A phenylalanine on a β-strand, with a short helix on one side and a glycine-containing loop on the other, is the landmark of this site on profilin from Nonomuraea. Lysines and arginines lie around it. The binder is a helical miniprotein of 63 residues. All structures and binding outcomes here come from computational prediction, and none has been measured in an assay.

Target sequence: MDVLQHCVDYDVIGSGKFSSAAVIGLDGELLAASEGYAPSPQERHAIVDGFEDLSRVEAAGLKLCGQKFFFISFTGRSLYLKRGPDGAIVVKIKRSIIVAQYVAPIQAPEAGPILESIADELISAGY

Starting binder sequence: RLVYDLVLQAVREGMSFEEFAVWLEEERAEHKRELKERGSSVSDEEVDEYFADLYEEYDYYRQ

Predicted structure:
Amino acid sequence: MDVLQHCVDYDVIGSGKFSSAAVIGLDGELLAASEGYAPSPQERHAIVDGFEDLSRVEAAGLKLCGQKFFFISFTGRSLYLKRGPDGAIVVKIKRSIIVAQYVAPIQAPEAGPILESIADELISAGY
Amino acid sequence: RLVYDLVLQAVREGMSFEEFAVWLEEERAEHKRELKERGSSVSDEEVDEYFADLYEEYDYYRQ
């Protein structure tokens, strides 16, 4: 199990606060994903493009595994999105992008700090 | 204004589905004009799909 797959399974999913997670490369490659979670190549490229041009995400949201998530905010390095009671957070770090979804009753104020801390750990490990 | 905020405002104001649909049509057209003025690469089709998806959100919040 590589570092990124371990992070997804044990740090992100293992926190108990996220239902699904993946790490993608800056070229859109799927580097790690929780069981049963595989955003399509088109969806992953849209994520990468969104960090190059935020107006695309503001205007069209992001689709994750066939479901549309609506843009809520972008702070520093992180996109926050919603779909009804559920949400997603997408964090761009130095060499990768972390995607994580959460479901009610978990909300962004709880989920966000956890994912930001994990992102910092990955940066420290060289990612 | 966030596209998502259109739903929250509609629910807060108690709009009927018919009122929401008429208002969304106006907002969608304006959104397309703003994107073209900014030179955005977002297509009209992508905007249409995004606004069409707002009806699911409206249903969630109206419950």

The landmark is the target's F70, and the binder lays its third helix across it. Each mutant is compared with the baseline, the best design so far, which is initially the starting binder. All mutations are in the binder.

L35I changes a leucine in helix 2 that rests against the target's A59. Carrying it, the binder is about unchanged in predicted binding, and the baseline stays. The isoleucine still touches A59, and the binder's S40 gains a hydrogen bond to the target's S55. Either aliphatic shape seems able to cover the small alanine.

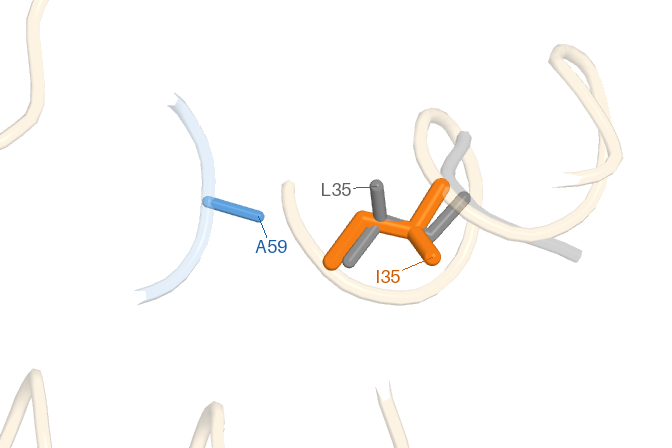
L35I beside the target's A59, with the old side chain gray, the new one orange and target residues blue. Here and below, any dashes link polar atoms that lie close in one sampled model; a bond that most other predictions lack is treated as absent in the text.

Y50M replaces a helix 3 tyrosine that lies against the target's A59, A60, G61, K68 and F70 and hydrogen-bonds to the backbone of F71. Predicted binding deteriorates. Methionine keeps A59, A60 and F70 but loses the other contacts, hydrogen bond included, which suggests that hydrophobicity alone is not enough here.

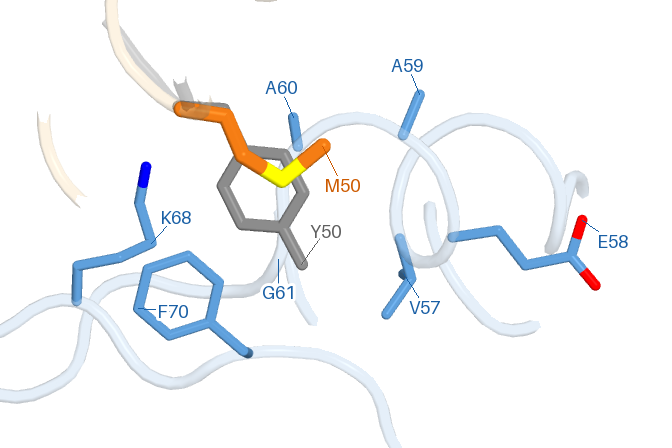
Y50M with the target's V57 to G61, K68 and F70.

Y50R puts a long, positive side chain in place of the same ring. This is predicted to be a strongly affinity-reducing change, and the mutant cannot be placed reliably on the target. Arginine would bring charge into a largely nonpolar spot near the target's K68, probably without matching the tyrosine's fit.

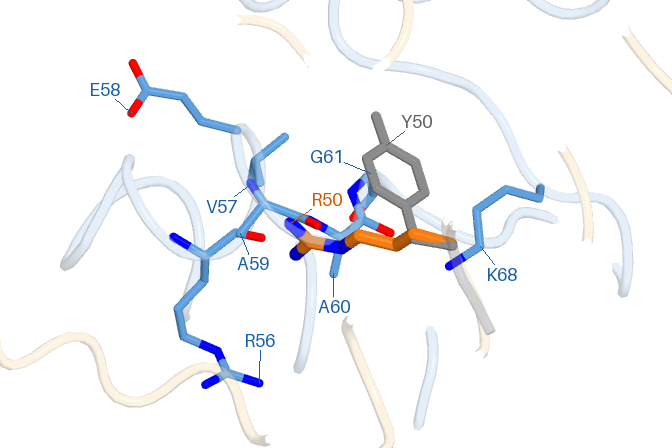
Y50R overlaid on the baseline pose, with the target's R56 to G61 and K68.

Y50P exchanges that tyrosine, with its reach to the target's strand, for proline. The binder is severely impaired in predicted binding, and its position on the target becomes uncertain. Proline is too short to supply the ring's contacts and may also kink helix 3.

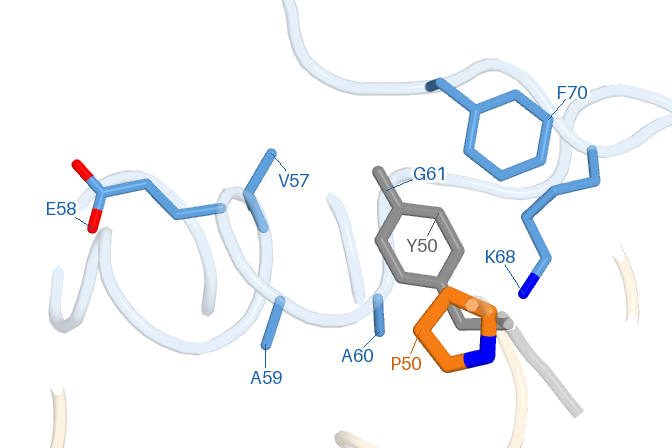
Y50P with the target's V57 to G61, K68 and F70.

Y60H alters a tyrosine near the end of helix 3 that touches the target's G84. Modelled binding weakens. Histidine touches both G84 and P85, but the binder's E56 loses its salt bridge to the target's R83, and E57 loses contact with R83 too. The smaller, more polar ring may seat this end of the helix less well.

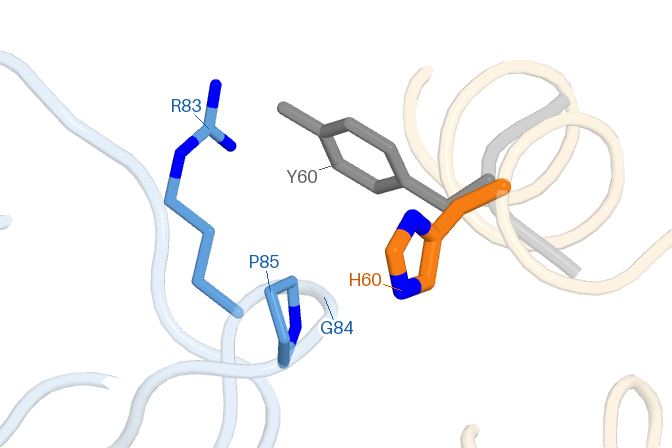
Y60H with the target's R83, G84 and P85.

E57L removes a glutamate that leans on the target's F70 and R83 and hydrogen-bonds to the backbone of G84. The change is predicted to reduce affinity. Leucine retains only F70. Although it suits an aromatic neighbor, it has no polar tip to offer the target's loop, which likely explains the loss.

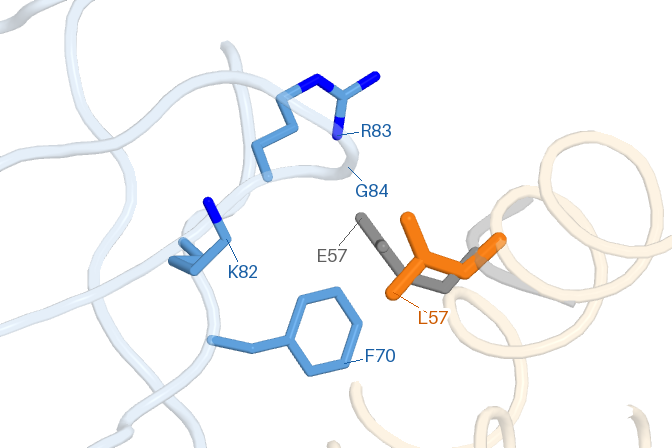
E57L with the target's F70, K82, R83 and G84.

V42W enlarges a valine in the loop before helix 3, tucked against the target's R56 and A59. With it, predicted binding is greatly impaired. No dependable binding arrangement emerges, plausibly because the indole is too bulky for the space beside the target's helix.

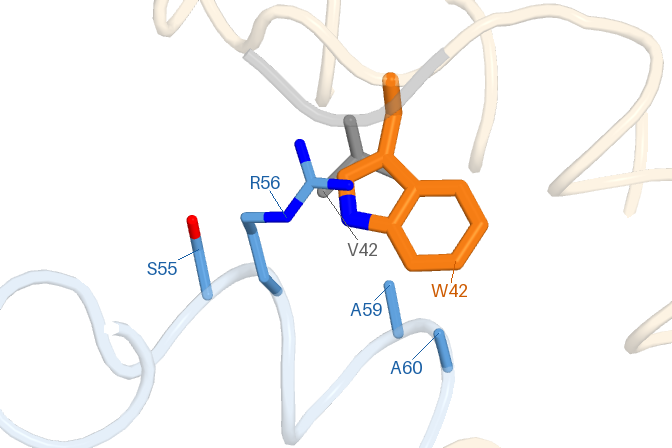
V42W with the target's S55, R56, A59 and A60.

S41W changes the neighboring serine, which hydrogen-bonds to the target's R56 through both backbone and side chain. Computed binding deteriorates. The backbone bond survives but the side-chain bond is gone, so the small hydroxyl appears more useful here than a large ring.

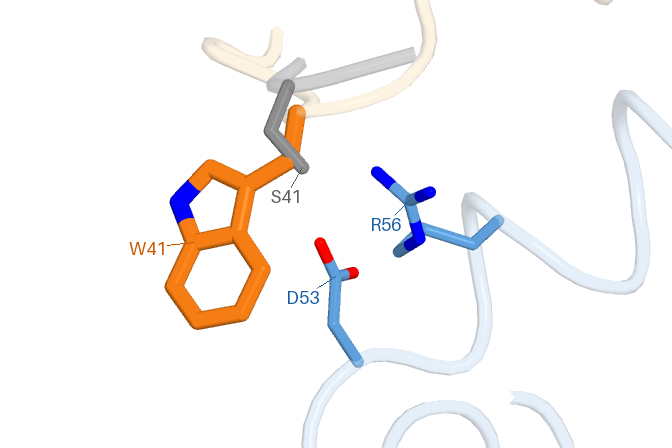
S41W with the target's D53 and R56.

L54M swaps a helix 3 leucine that presses on the target's F70. The swap is predicted to lower affinity sharply. Methionine still touches F70, so the contacts do not explain the size of the effect. Leucine's branched shape may fit better against the ring or within the binder itself.

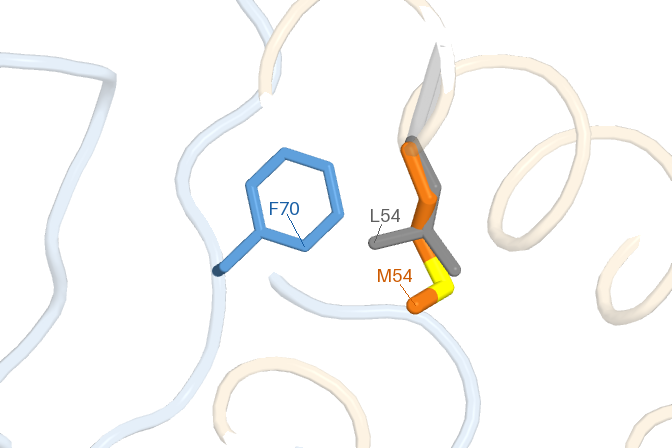
L54M with the target's F70.

H31M replaces a helix 2 histidine that sits against the target's A59. The mutant is heavily impaired in predicted binding and has no trustworthy placement on the target. The histidine's flat shape or its ability to hydrogen-bond may matter, and methionine reproduces neither.

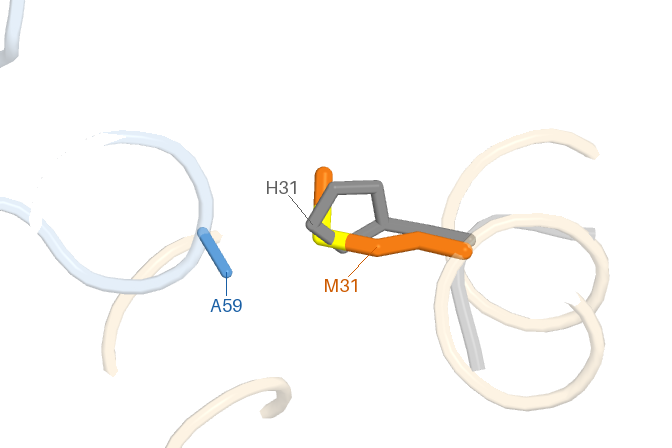
H31M overlaid on the baseline pose, with the target's A59.

Y60R returns to the tyrosine on the target's G84. Predicted binding falls steeply. The new arginine lies close to the target's R83, and the binder's E56 loses its salt bridge to that residue. Repulsion between like charges may be why arginine fares worse than histidine did.

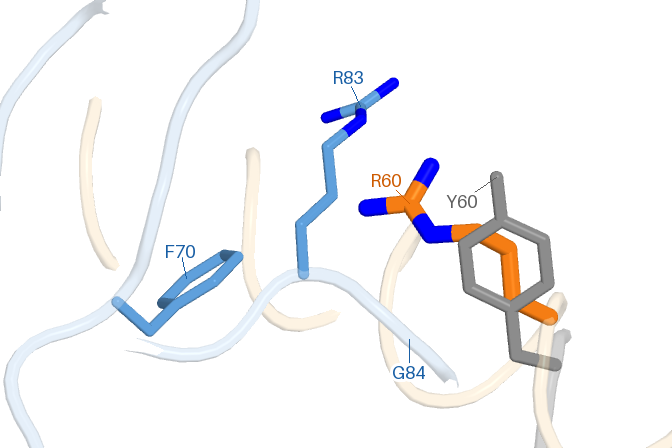
Y60R with the target's F70, R83 and G84.

Y50W offers a larger aromatic in place of the tyrosine that spans the target's A59 to G61, K68 and F70. This is a strongly affinity-reducing change in the prediction, leaving the binding geometry unresolved. Together with methionine, arginine and proline, it suggests that the position depends on tyrosine's particular size and its hydrogen bond to the target's F71.

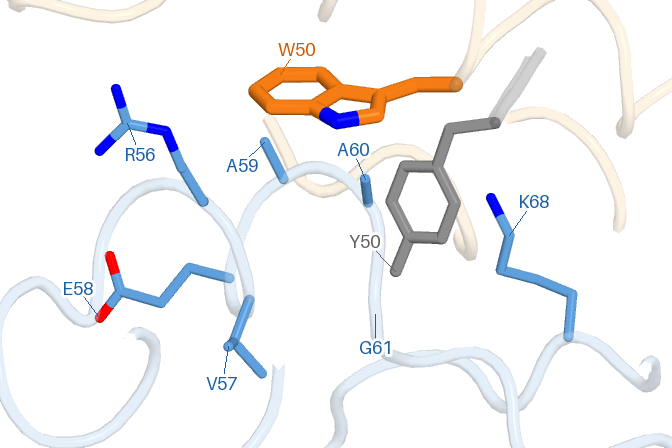
Y50W with the target's R56 to G61 and K68.

F17K changes a helix 2 phenylalanine that has no consistent contact with the target. Carrying it, the binder is improved in predicted binding, and this mutant becomes the baseline. The lysine also stays clear of the target, while the binder's Y4 loses touch with the target's K82 and the E56 salt bridge to R83 disappears. These contacts do not account for the gain, which may arise within the binder's own fold.

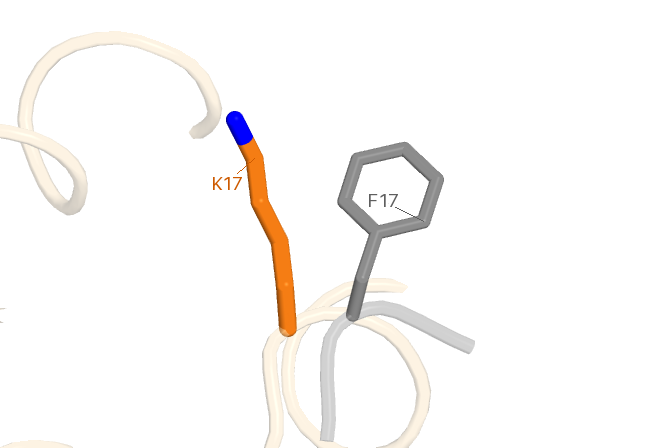
F17K, with no target residue near enough to be drawn.

L2I, added to F17K, alters a leucine near the N terminus that lies on the target's F71 and I72. Modelled binding improves, and the mutation is carried forward. Isoleucine touches the same residues, so any advantage is probably one of shape, with its β-branched side chain sitting more snugly on this hydrophobic stretch.

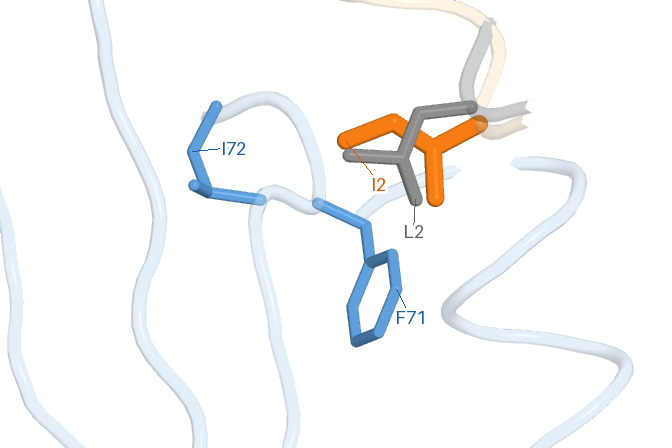
L2I with the target's F71 and I72.

Y58F removes the hydroxyl from a helix 3 tyrosine that does not regularly touch the target. Against the F17K+L2I baseline, it is predicted to reduce affinity and is not kept. Phenylalanine makes no lasting target contact either, so the hydroxyl may serve the binder's own structure.

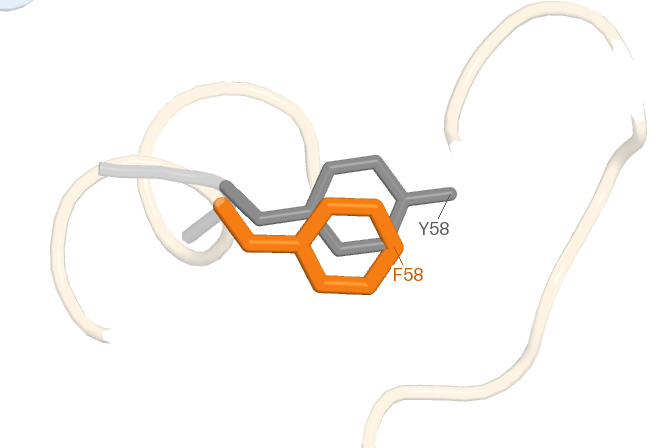
Y58F, with no target residue near enough to be drawn.

D53A trims a helix 3 aspartate that rests on the target's K68 and F70. The binder is improved in predicted binding, making F17K+L2I+D53A the baseline. Alanine keeps both contacts, and the binder's H31 now sits against the target's A59 and hydrogen-bonds to its backbone. The aspartate had no salt bridge with K68, so removing its charge from beside F70 may help, as may alanine's preference for helices.

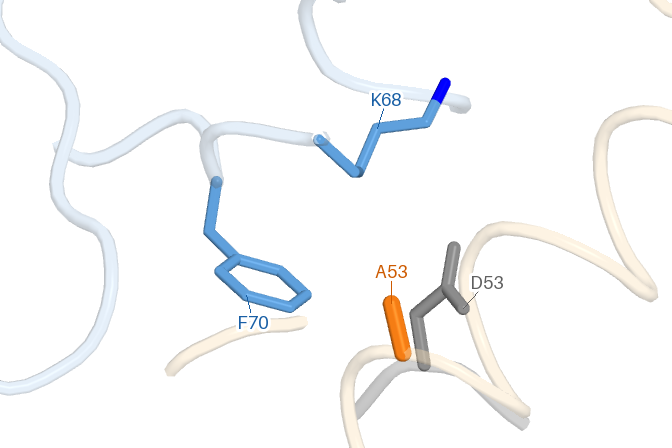
D53A with the target's K68 and F70.

Y58F is now tried with D53A in place, again changing a tyrosine with no stable target contact. Predicted binding deteriorates, and the baseline stays. The phenylalanine remains out of contact, though the binder's E56 regains its salt bridge to the target's R83. That bridge is evidently no guarantee of a better prediction, and the cost again seems to lie inside the binder.

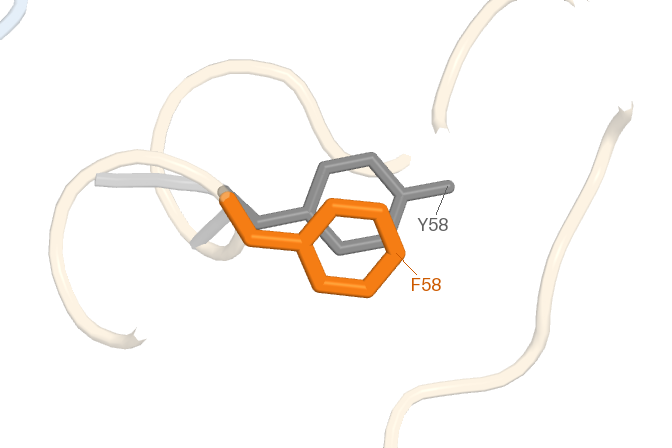
Y58F on the baseline containing D53A, with no target residue near enough to be drawn.

The best design overall is F17K+L2I+D53A. It is predicted to bind far better than the starting binder, and its interface is modelled with confidence.

Final binder sequence: RIVYDLVLQAVREGMSKEEFAVWLEEERAEHKRELKERGSSVSDEEVDEYFAALYEEYDYYRQ

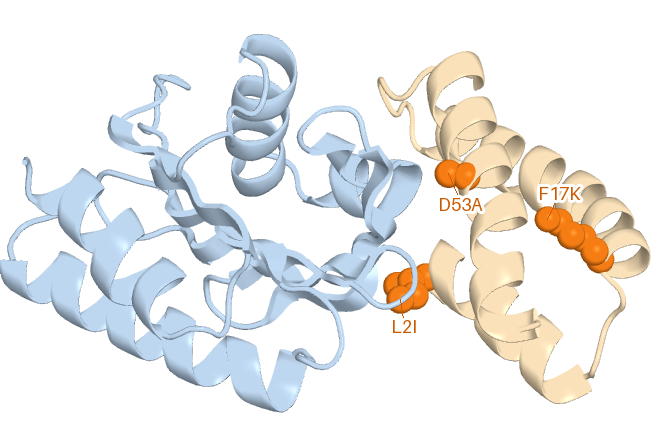
The final complex, with the target pale blue, the binder pale orange and the side chains that differ from the start as orange spheres.

The predictions favor a binder that surrounds the target's F70 with closely fitted side chains. At the center they call for tyrosine at binder position 50, bonded to the target's F71 backbone, with leucine at 54 and alanine in preference to aspartate at 53. On one flank, the binder's I2 and Y4 cover the target's strand around I72, although Y4 was never varied. Toward the target's G84 loop, the predictions prefer glutamate at 57 for its backbone hydrogen bond and tyrosine at 60.

Around the target's R56 and A59, they favor histidine at binder position 31, leucine or isoleucine at 35, a hydrogen-bonding serine at 41 and a compact valine at 42. The binder's E46 and E49, also never varied, form salt bridges with the target's R56 and K63, whereas the best design does without the bridge from E56 to R83. Away from the interface, lysine at 17 and tyrosine at 58 are preferred. The predictions argue against tryptophan at 41, 42 or 50, methionine at 31, 50 or 54, proline or arginine at 50, a positive charge beside the target's R83, and trading the hydrogen bond at 57 for a purely hydrophobic contact.